Engineer: The target is a Sel1 repeat family protein from Cephaloticoccus primus: MLEQDPAKADNGTGKGFYRLGEFFENGLDSLKPDLREAIHWYRKAATQHNHLHAQLTLGLIYLAEVKRGVTGSASNYAEAARWLRKAADQGHPEAQVLLAVMHLEGLGVRESESEAEAWLEKANQDGLAVSKDALRERLQITPFRDWDFAQWRVWR

The starting minibinder is: MTENEKARMAFRIEMKQLRKYEALEANGIVSEELSEAKDKVKDYIESLLVLFSNDPDFSLSEEELALIN

Backbone model:
């Protein structure tokens, strides 16, 4: 079944994989949450079906993992930026703003104020106006790794 | 476990949850919260069912069909 050609019944397969990701992330009954398993299913939705919310969710998971990492913060930021870029390319304004912050700070991507401004302009066009100055002010109060990324998990 | 076995496990656990909600309603427990929880589980199950569409060993029982519909 899962090894069968997805194109044959593909018109909901990405959503099915996404729901498996949520199932394993949250756990249910005697099944404990299992983030590694959740990532596996989210990656299938995100790569095989270009699933927007799976791409955003993966980005946010890797951002949240930076706080836990004793090593690998750079690889977690790089992984987050890769997934957030896919969601941002699909017009998700929260992903666009997050990617802009990552460019302002050089996290997982080359530091570039011009790239950050480009993504913020795109986010404004896609319904979320945030200025570079507002983001820098927020970063002075709360370093990016300490942001509550759960609130960025906006269904679009 | 294989991917298929994990997907089937998720389906079985969600069906078990749906049966619990149906049993509560059959025993006279009715609320908007229970109705919403039941609807969410049904949506989950419908999303998972797509994954089994080409599995010759997968079928829904009459009881399962009644629960989902």
């Amino acid at each position: 079944m899962l090894e069968q050609d997805p194109a044959k019944a593909d018109n909901g397969t990405g959503k099915g994989f996404y729901r498996l990701g949520e199932f394993f992330e949250n756990g249910l009954d005697s099944l404990k949450p299992d983030l590694r398993e959740a990532i596996h299913w989210y990656r299938k939705a995100a790569t095989q079906h270009n699933h927007l919310h799976a791409q955003l969710t993966l980005g946010l998971i890797y951002l949240a993992e930076v706080k836990r990492g004793v090593t690998g913060s750079a690889s977690n930021y790089a992984e987050a930026a890769r997934w957030l870029r896919k969601a941002a390319d699909q017009g998700h304004p929260e992903a666009q703003v997050l990617l802009a912050v990552m460019h302002l700070e050089g996290l997982g991507v080359r530091e570039s104020e011009s790239e950050a401004e480009a993504w913020l302009e795109k986010a404004n066009q896609d319904g979320l106006a945030v200025s570079k100055d507002a983001l820098r002010e927020r970063l002075q109060i709360t370093p990016f790794r300490d942001w509550d990324f759960a609130q960025w998990r906006v269904w679009r | 476990m294989t991917e298929n076995e994990k997907a089937r496990m998720a389906f079985r656990i969600e069906m078990k949850q749906l049966r619990k909600y149906e049993a509560l309603e059959a025993n006279g427990i009715v609320s908007e919260e229970l109705s919403e929880a039941k609807d969410k589980v049904k949506d989950y199950i419908e999303s998972l069912l797509v994954l089994f569409s080409n599995d010759p060993d997968f079928s829904l029982s009459e009881e399962e069909l009644a629960l989902i519909n």

Analyst: Every structure and binding outcome here is a computational estimate, and none has been measured.

Engineer: In the binder's first helix, Ala7 rests against the target's Leu20. Does Ala7Asn make a better or a worse binder?

Analyst: A far worse one, by prediction. The candidate has no reliable pose, so its contacts are unknown. A polar amide may be costly to bury beside a leucine.

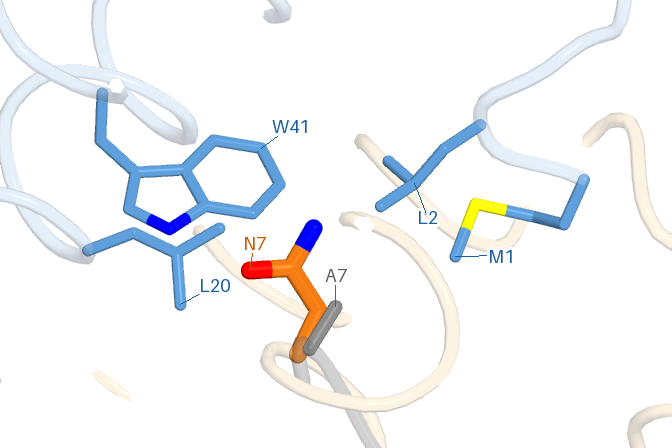
Ala7Asn overlaid on the earlier design's pose near target Leu20 and Trp41, with the old side chain gray, the new one orange and target residues blue. Dashes in these pictures mark polar contacts in a single prediction; the description keeps to bonds found in a majority of the models.

Engineer: Tyr44, in the binder's second helix, lies against target Arg19 and hydrogen-bonds to Glu22. Does Tyr44Phe bind more tightly than the starting design?

Analyst: Yes, it is predicted to, and it becomes the current lead. Phe44 gives up the hydrogen bond, keeps Arg19 and adds the target's Leu20 and Phe23. Without the hydroxyl, the side chain probably suits this hydrophobic patch better.

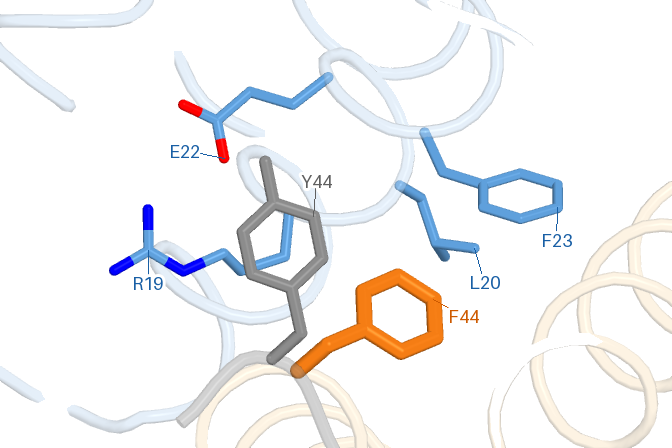
Tyr44Phe with target Arg19, Leu20, Glu22 and Phe23.

Engineer: Further along that helix, Leu51 contacts the target's Thr13, Gly16 and Phe17. Is binding up, down or flat after Leu51Phe?

Analyst: Sharply down in the prediction. Phe51 keeps only Phe17, and the binder's Ala7 and Met9 lose target contacts too. The rigid ring probably cannot settle against the target helix as leucine does.

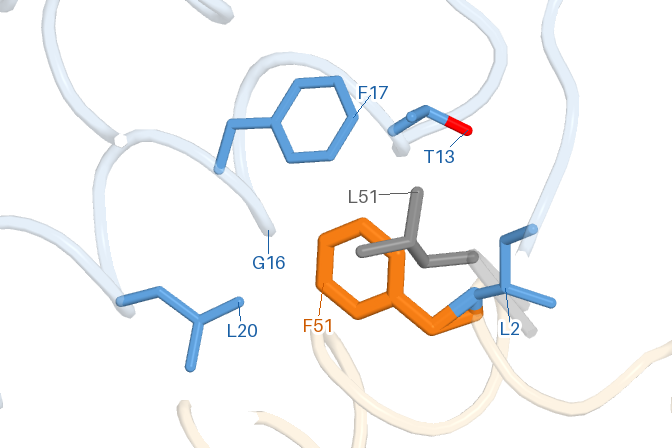
Leu51Phe with target Thr13, Gly16, Phe17 and Leu20.

Engineer: Lys6, in the binder's first helix, forms a salt bridge with target Glu37. What is your verdict on Lys6Trp?

Analyst: Strongly unfavourable for predicted binding. Trp6 touches the target's Phe24 and hydrogen-bonds to Glu37, but the salt bridge is gone. The new contacts apparently cannot replace the charge pairing.

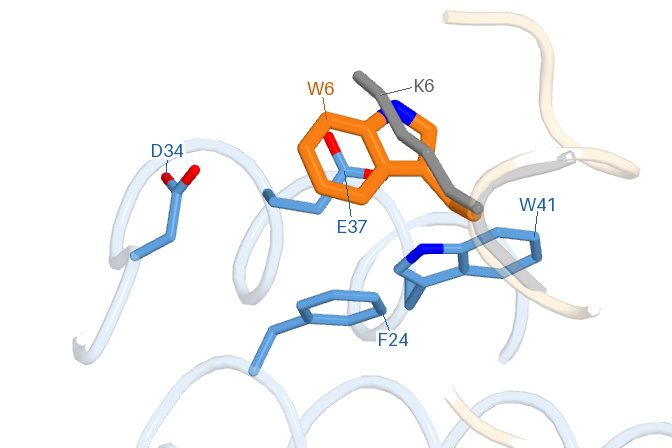
Lys6Trp with target Phe24, Asp34, Glu37 and Trp41.

Engineer: Near the start of the binder, Glu3 hydrogen-bonds to target His40, lies against Trp41 and forms a salt bridge with Lys44. Does Glu3Asp improve the binder?

Analyst: Yes, the prediction improves, and the current lead now carries Glu3Asp+Tyr44Phe. Asp3 keeps those interactions and also packs against His40, despite sitting near the target's like-charged Glu37. The shorter side chain may hold its carboxylate in place with less flexibility to lose.

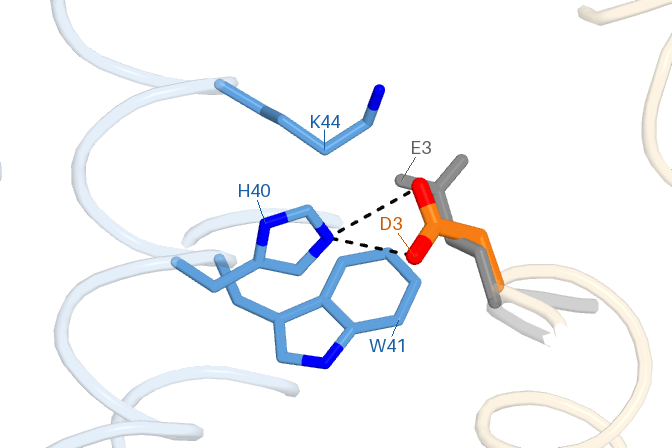
Glu3Asp with target His40, Trp41 and Lys44.

Engineer: Ile13, in the binder's first helix, sits against the target's Phe23 and Leu28. Is the binder better or worse with Ile13Phe?

Analyst: Predicted to be worse. Phe13 keeps Phe23 but trades Leu28 for Leu31, while the binder's Ala7 and Phe44 both lose target Leu20. The larger ring may disturb the neighbouring packing.

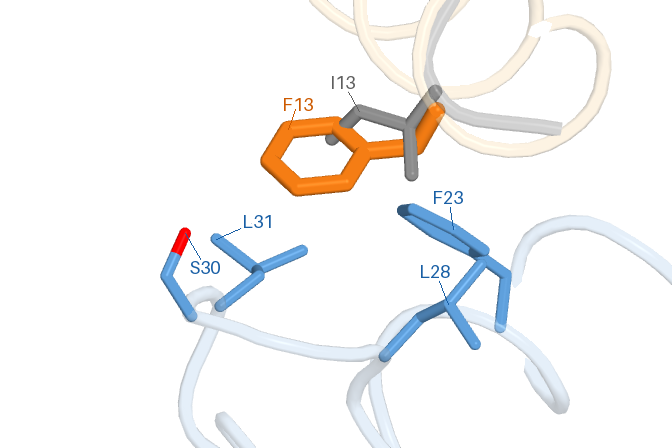
Ile13Phe with target Phe23, Leu28, Ser30 and Leu31.

Engineer: The binder's Lys6 still pairs with target Glu37. Does Lys6Tyr bind more tightly than the current lead?

Analyst: No, less tightly in the model. Tyr6 lies against the target's Phe24 and Glu37 with no salt bridge. Both aromatic replacements reach Phe24 and both fall behind, which suggests the positive charge matters more.

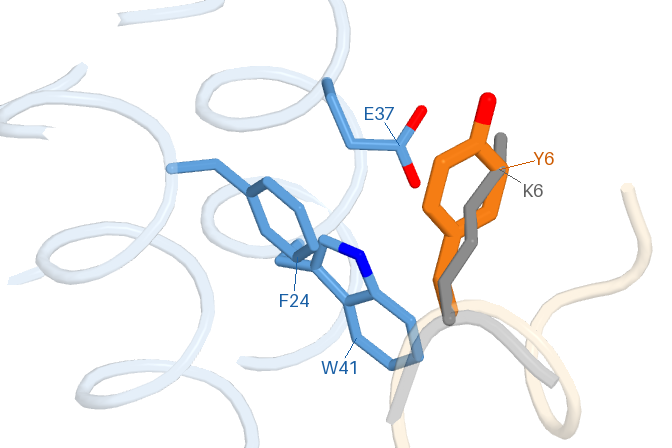
Lys6Tyr with target Phe24, Glu37 and Trp41.

Engineer: The binder's Asp3 hydrogen-bonds to target His40, touches Trp41 and pairs with Lys44. Which way does binding move after Asp3Thr?

Analyst: Predicted binding drops steeply. Thr3 still touches His40 and Trp41, but loses the hydrogen bond and the salt bridge. Those polar interactions seem worth much more than relief from the repulsion near target Glu37.

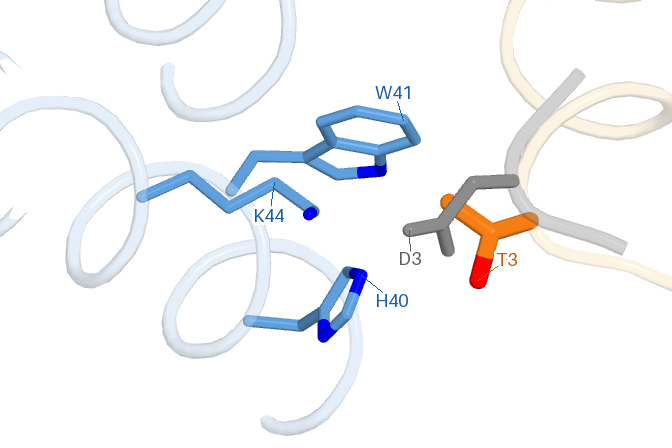
Asp3Thr with target His40, Trp41 and Lys44.

Engineer: Phe58, in a binder loop, contacts the target's Phe17 and Trp41. How do you judge Phe58Leu?

Analyst: Neutral, with computed binding about level, so the current lead keeps Phe58. Leu58 only grazes Phe17 and no longer reaches Trp41. This aromatic packing appears to contribute little.

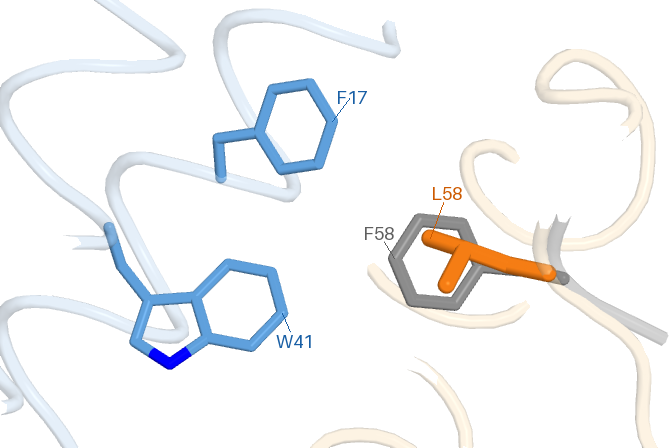
Phe58Leu with target Phe17 and Trp41.

Engineer: Back at the binder's Ala7, which touches target Leu20, does Ala7Tyr give a better binder?

Analyst: No, it is predicted to be much the same, and alanine stays. Tyr7 only brushes Leu20. Since such a large residue is tolerated, size alone is unlikely to explain the result with asparagine.

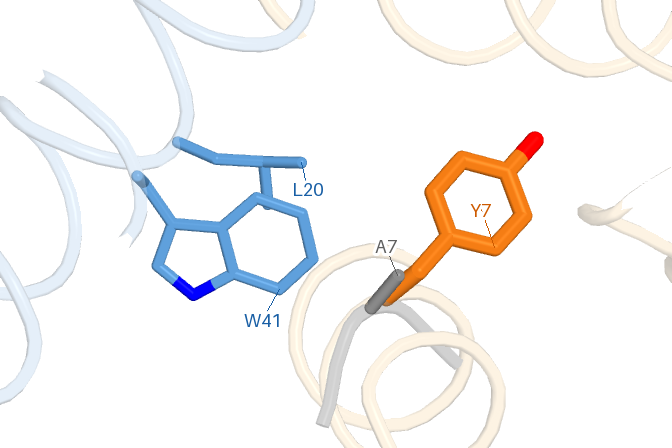
Ala7Tyr with target Leu20 and Trp41.

Engineer: In the current lead, Leu51 rests on the target's Thr13 and Phe17. Would Leu51Asn make the binder better or worse?

Analyst: Much worse, the prediction says. Asn51 contacts the target's Thr13, Gly16 and Phe17, and even hydrogen-bonds to the backbone of Thr13 and Gly16. Those bonds probably do not repay burying an amide and losing hydrophobic surface. Taken with the phenylalanine result, this suggests the site needs both leucine's shape and its nonpolar character.

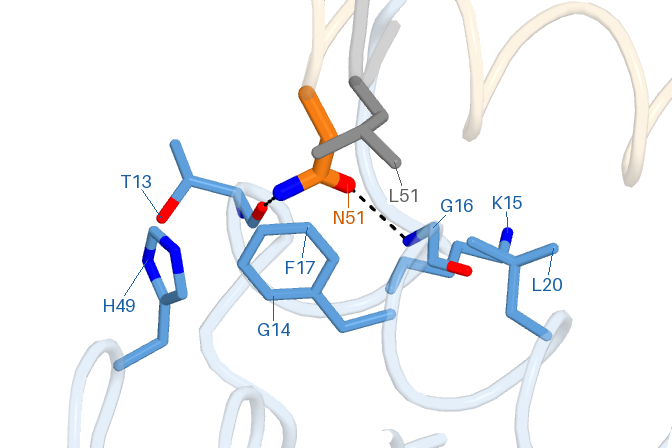
Leu51Asn with target Thr13, Gly16, Phe17, Leu20 and His49.

Engineer: Gln17, in the binder's first helix, makes only glancing contact with Leu28 and Asp29 in a target loop. Does Gln17Trp bind more tightly than the current lead?

Analyst: No, about as tightly by prediction, so it is not kept. Trp17 lies against both residues and hydrogen-bonds to Asp29, which also gains a salt bridge from the binder's Lys16. The contacts do not explain why nothing improves.

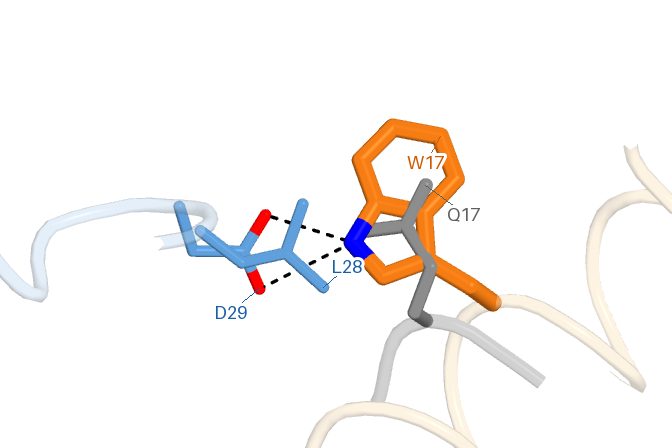
Gln17Trp with target Leu28 and Asp29.

Engineer: In the same binder helix, Glu14 leans on target Phe23. Does binding rise, fall or hold after Glu14Asp?

Analyst: It falls a long way in the model. Asp14 scarcely reaches the target's Phe23 and Leu28, and the binder's Ala7 and Phe58 lose contacts with target Leu20 and Trp41, respectively. The charge is unchanged, so glutamate's extra methylene probably supplies useful packing. Aspartate is also less suited to the middle of a helix.

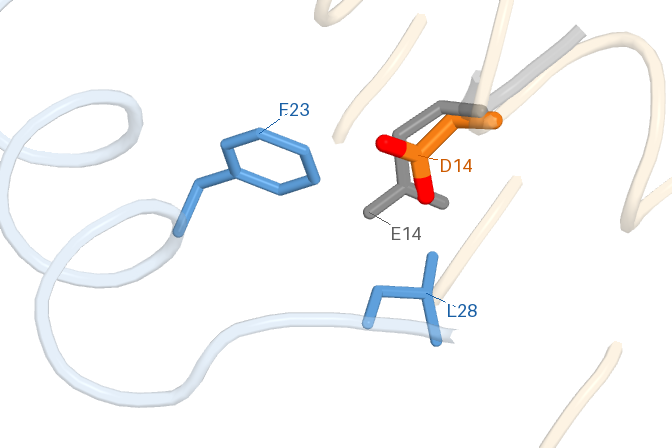
Glu14Asp with target Phe23 and Leu28.

Engineer: The binder's Phe44 covers the target's Arg19, Leu20 and Phe23. What verdict does Phe44Val get?

Analyst: Neutral, as predicted binding is roughly flat, and Phe44 stays. Val44 touches only Arg19, while contacts appear elsewhere, including binder Lys16 with target Asp29 and binder Ser47 with Arg19. These may compensate. The ring seems dispensable, so the earlier gain may owe more to removing tyrosine's hydroxyl than to added packing.

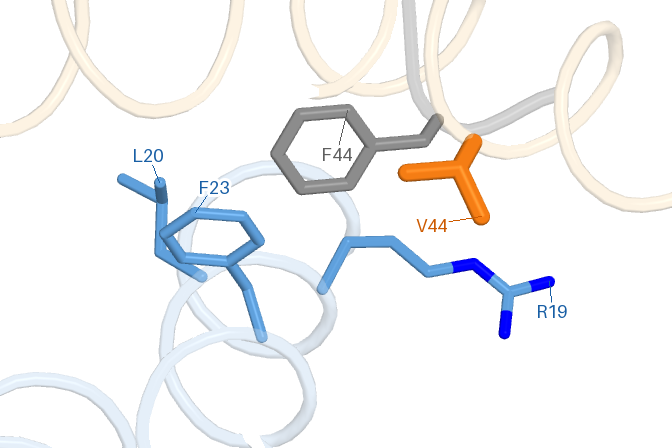
Phe44Val with target Arg19, Leu20 and Phe23.

Engineer: The binder's Ala7 still sits against target Leu20. Is Ala7Val an improvement?

Analyst: No, the prediction is essentially unchanged, and the edit is not carried forward. Val7 keeps Leu20 and adds the target's Trp41. The position seems to accept largely hydrophobic side chains of varied size without rewarding extra contact.

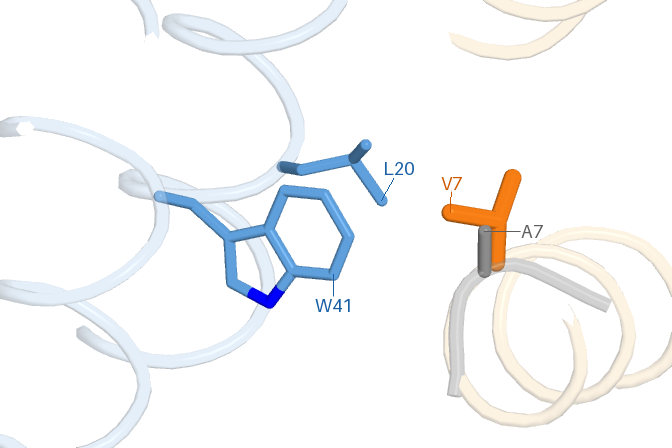
Ala7Val with target Leu20 and Trp41.

Engineer: One helical turn along, the binder's Ala10 touches target Phe23. Does Ala10Leu leave it a better or a worse binder?

Analyst: A far worse one, as modelled. Leu10 reaches both Phe23 and Phe24 on the target, but the binder's Met9 loses Phe24 and its Ala7 loses Leu20. The extra bulk may displace the helix from its close fit.

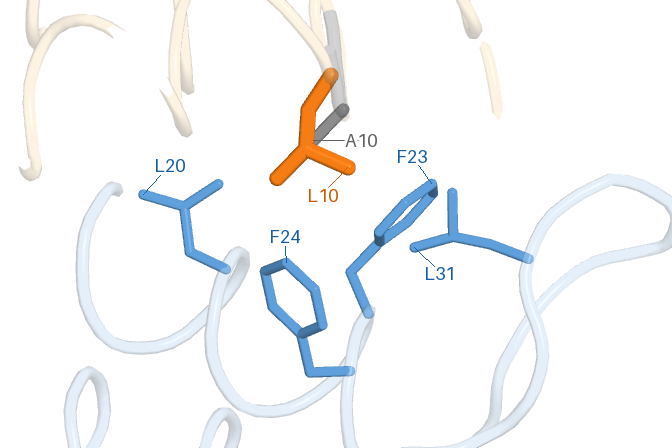
Ala10Leu with target Leu20, Phe23, Phe24 and Leu31.

Engineer: Which design is best overall?

Analyst: The one carrying Glu3Asp+Tyr44Phe, which has a confidently modelled interface and is predicted to bind far better than the starting design.

Its sequence is: MTDNEKARMAFRIEMKQLRKYEALEANGIVSEELSEAKDKVKDFIESLLVLFSNDPDFSLSEEELALIN

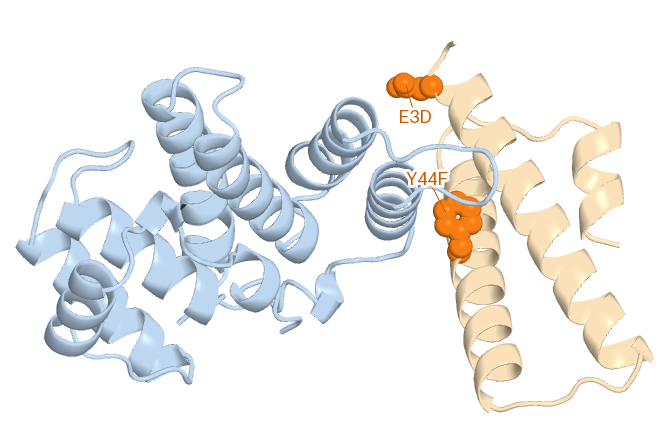
The final complex, with the target pale blue, the binder pale orange and the side chains changed by Glu3Asp+Tyr44Phe as orange spheres.

Engineer: What does this target want from a binder?

Analyst: The predictions favour two helices fitted closely over the target's hydrophobic Phe17, Leu20, Phe23 and Phe24, with complementary charges alongside. Binder position 3 needs an acid for target His40 and Lys44, preferably aspartate, and position 6 does best with lysine facing target Glu37. The binder's Asp43 also pairs with target Lys15 and Arg19, though no candidate tests it.

For packing, the predictions favour a small alanine at binder position 10, isoleucine at 13, the reach of glutamate at 14 and leucine at 51. Position 44 does well with a nonpolar side chain, either phenylalanine or valine. Positions 7, 17 and 58 allow some variation without a predicted gain.

They argue against asparagine at binder positions 7 and 51, extra bulk at 10, 13 and 51, shortening Glu14, and trading away the salt bridges at 3 and 6. On this surface, added contacts alone are a poor guide to predicted binding.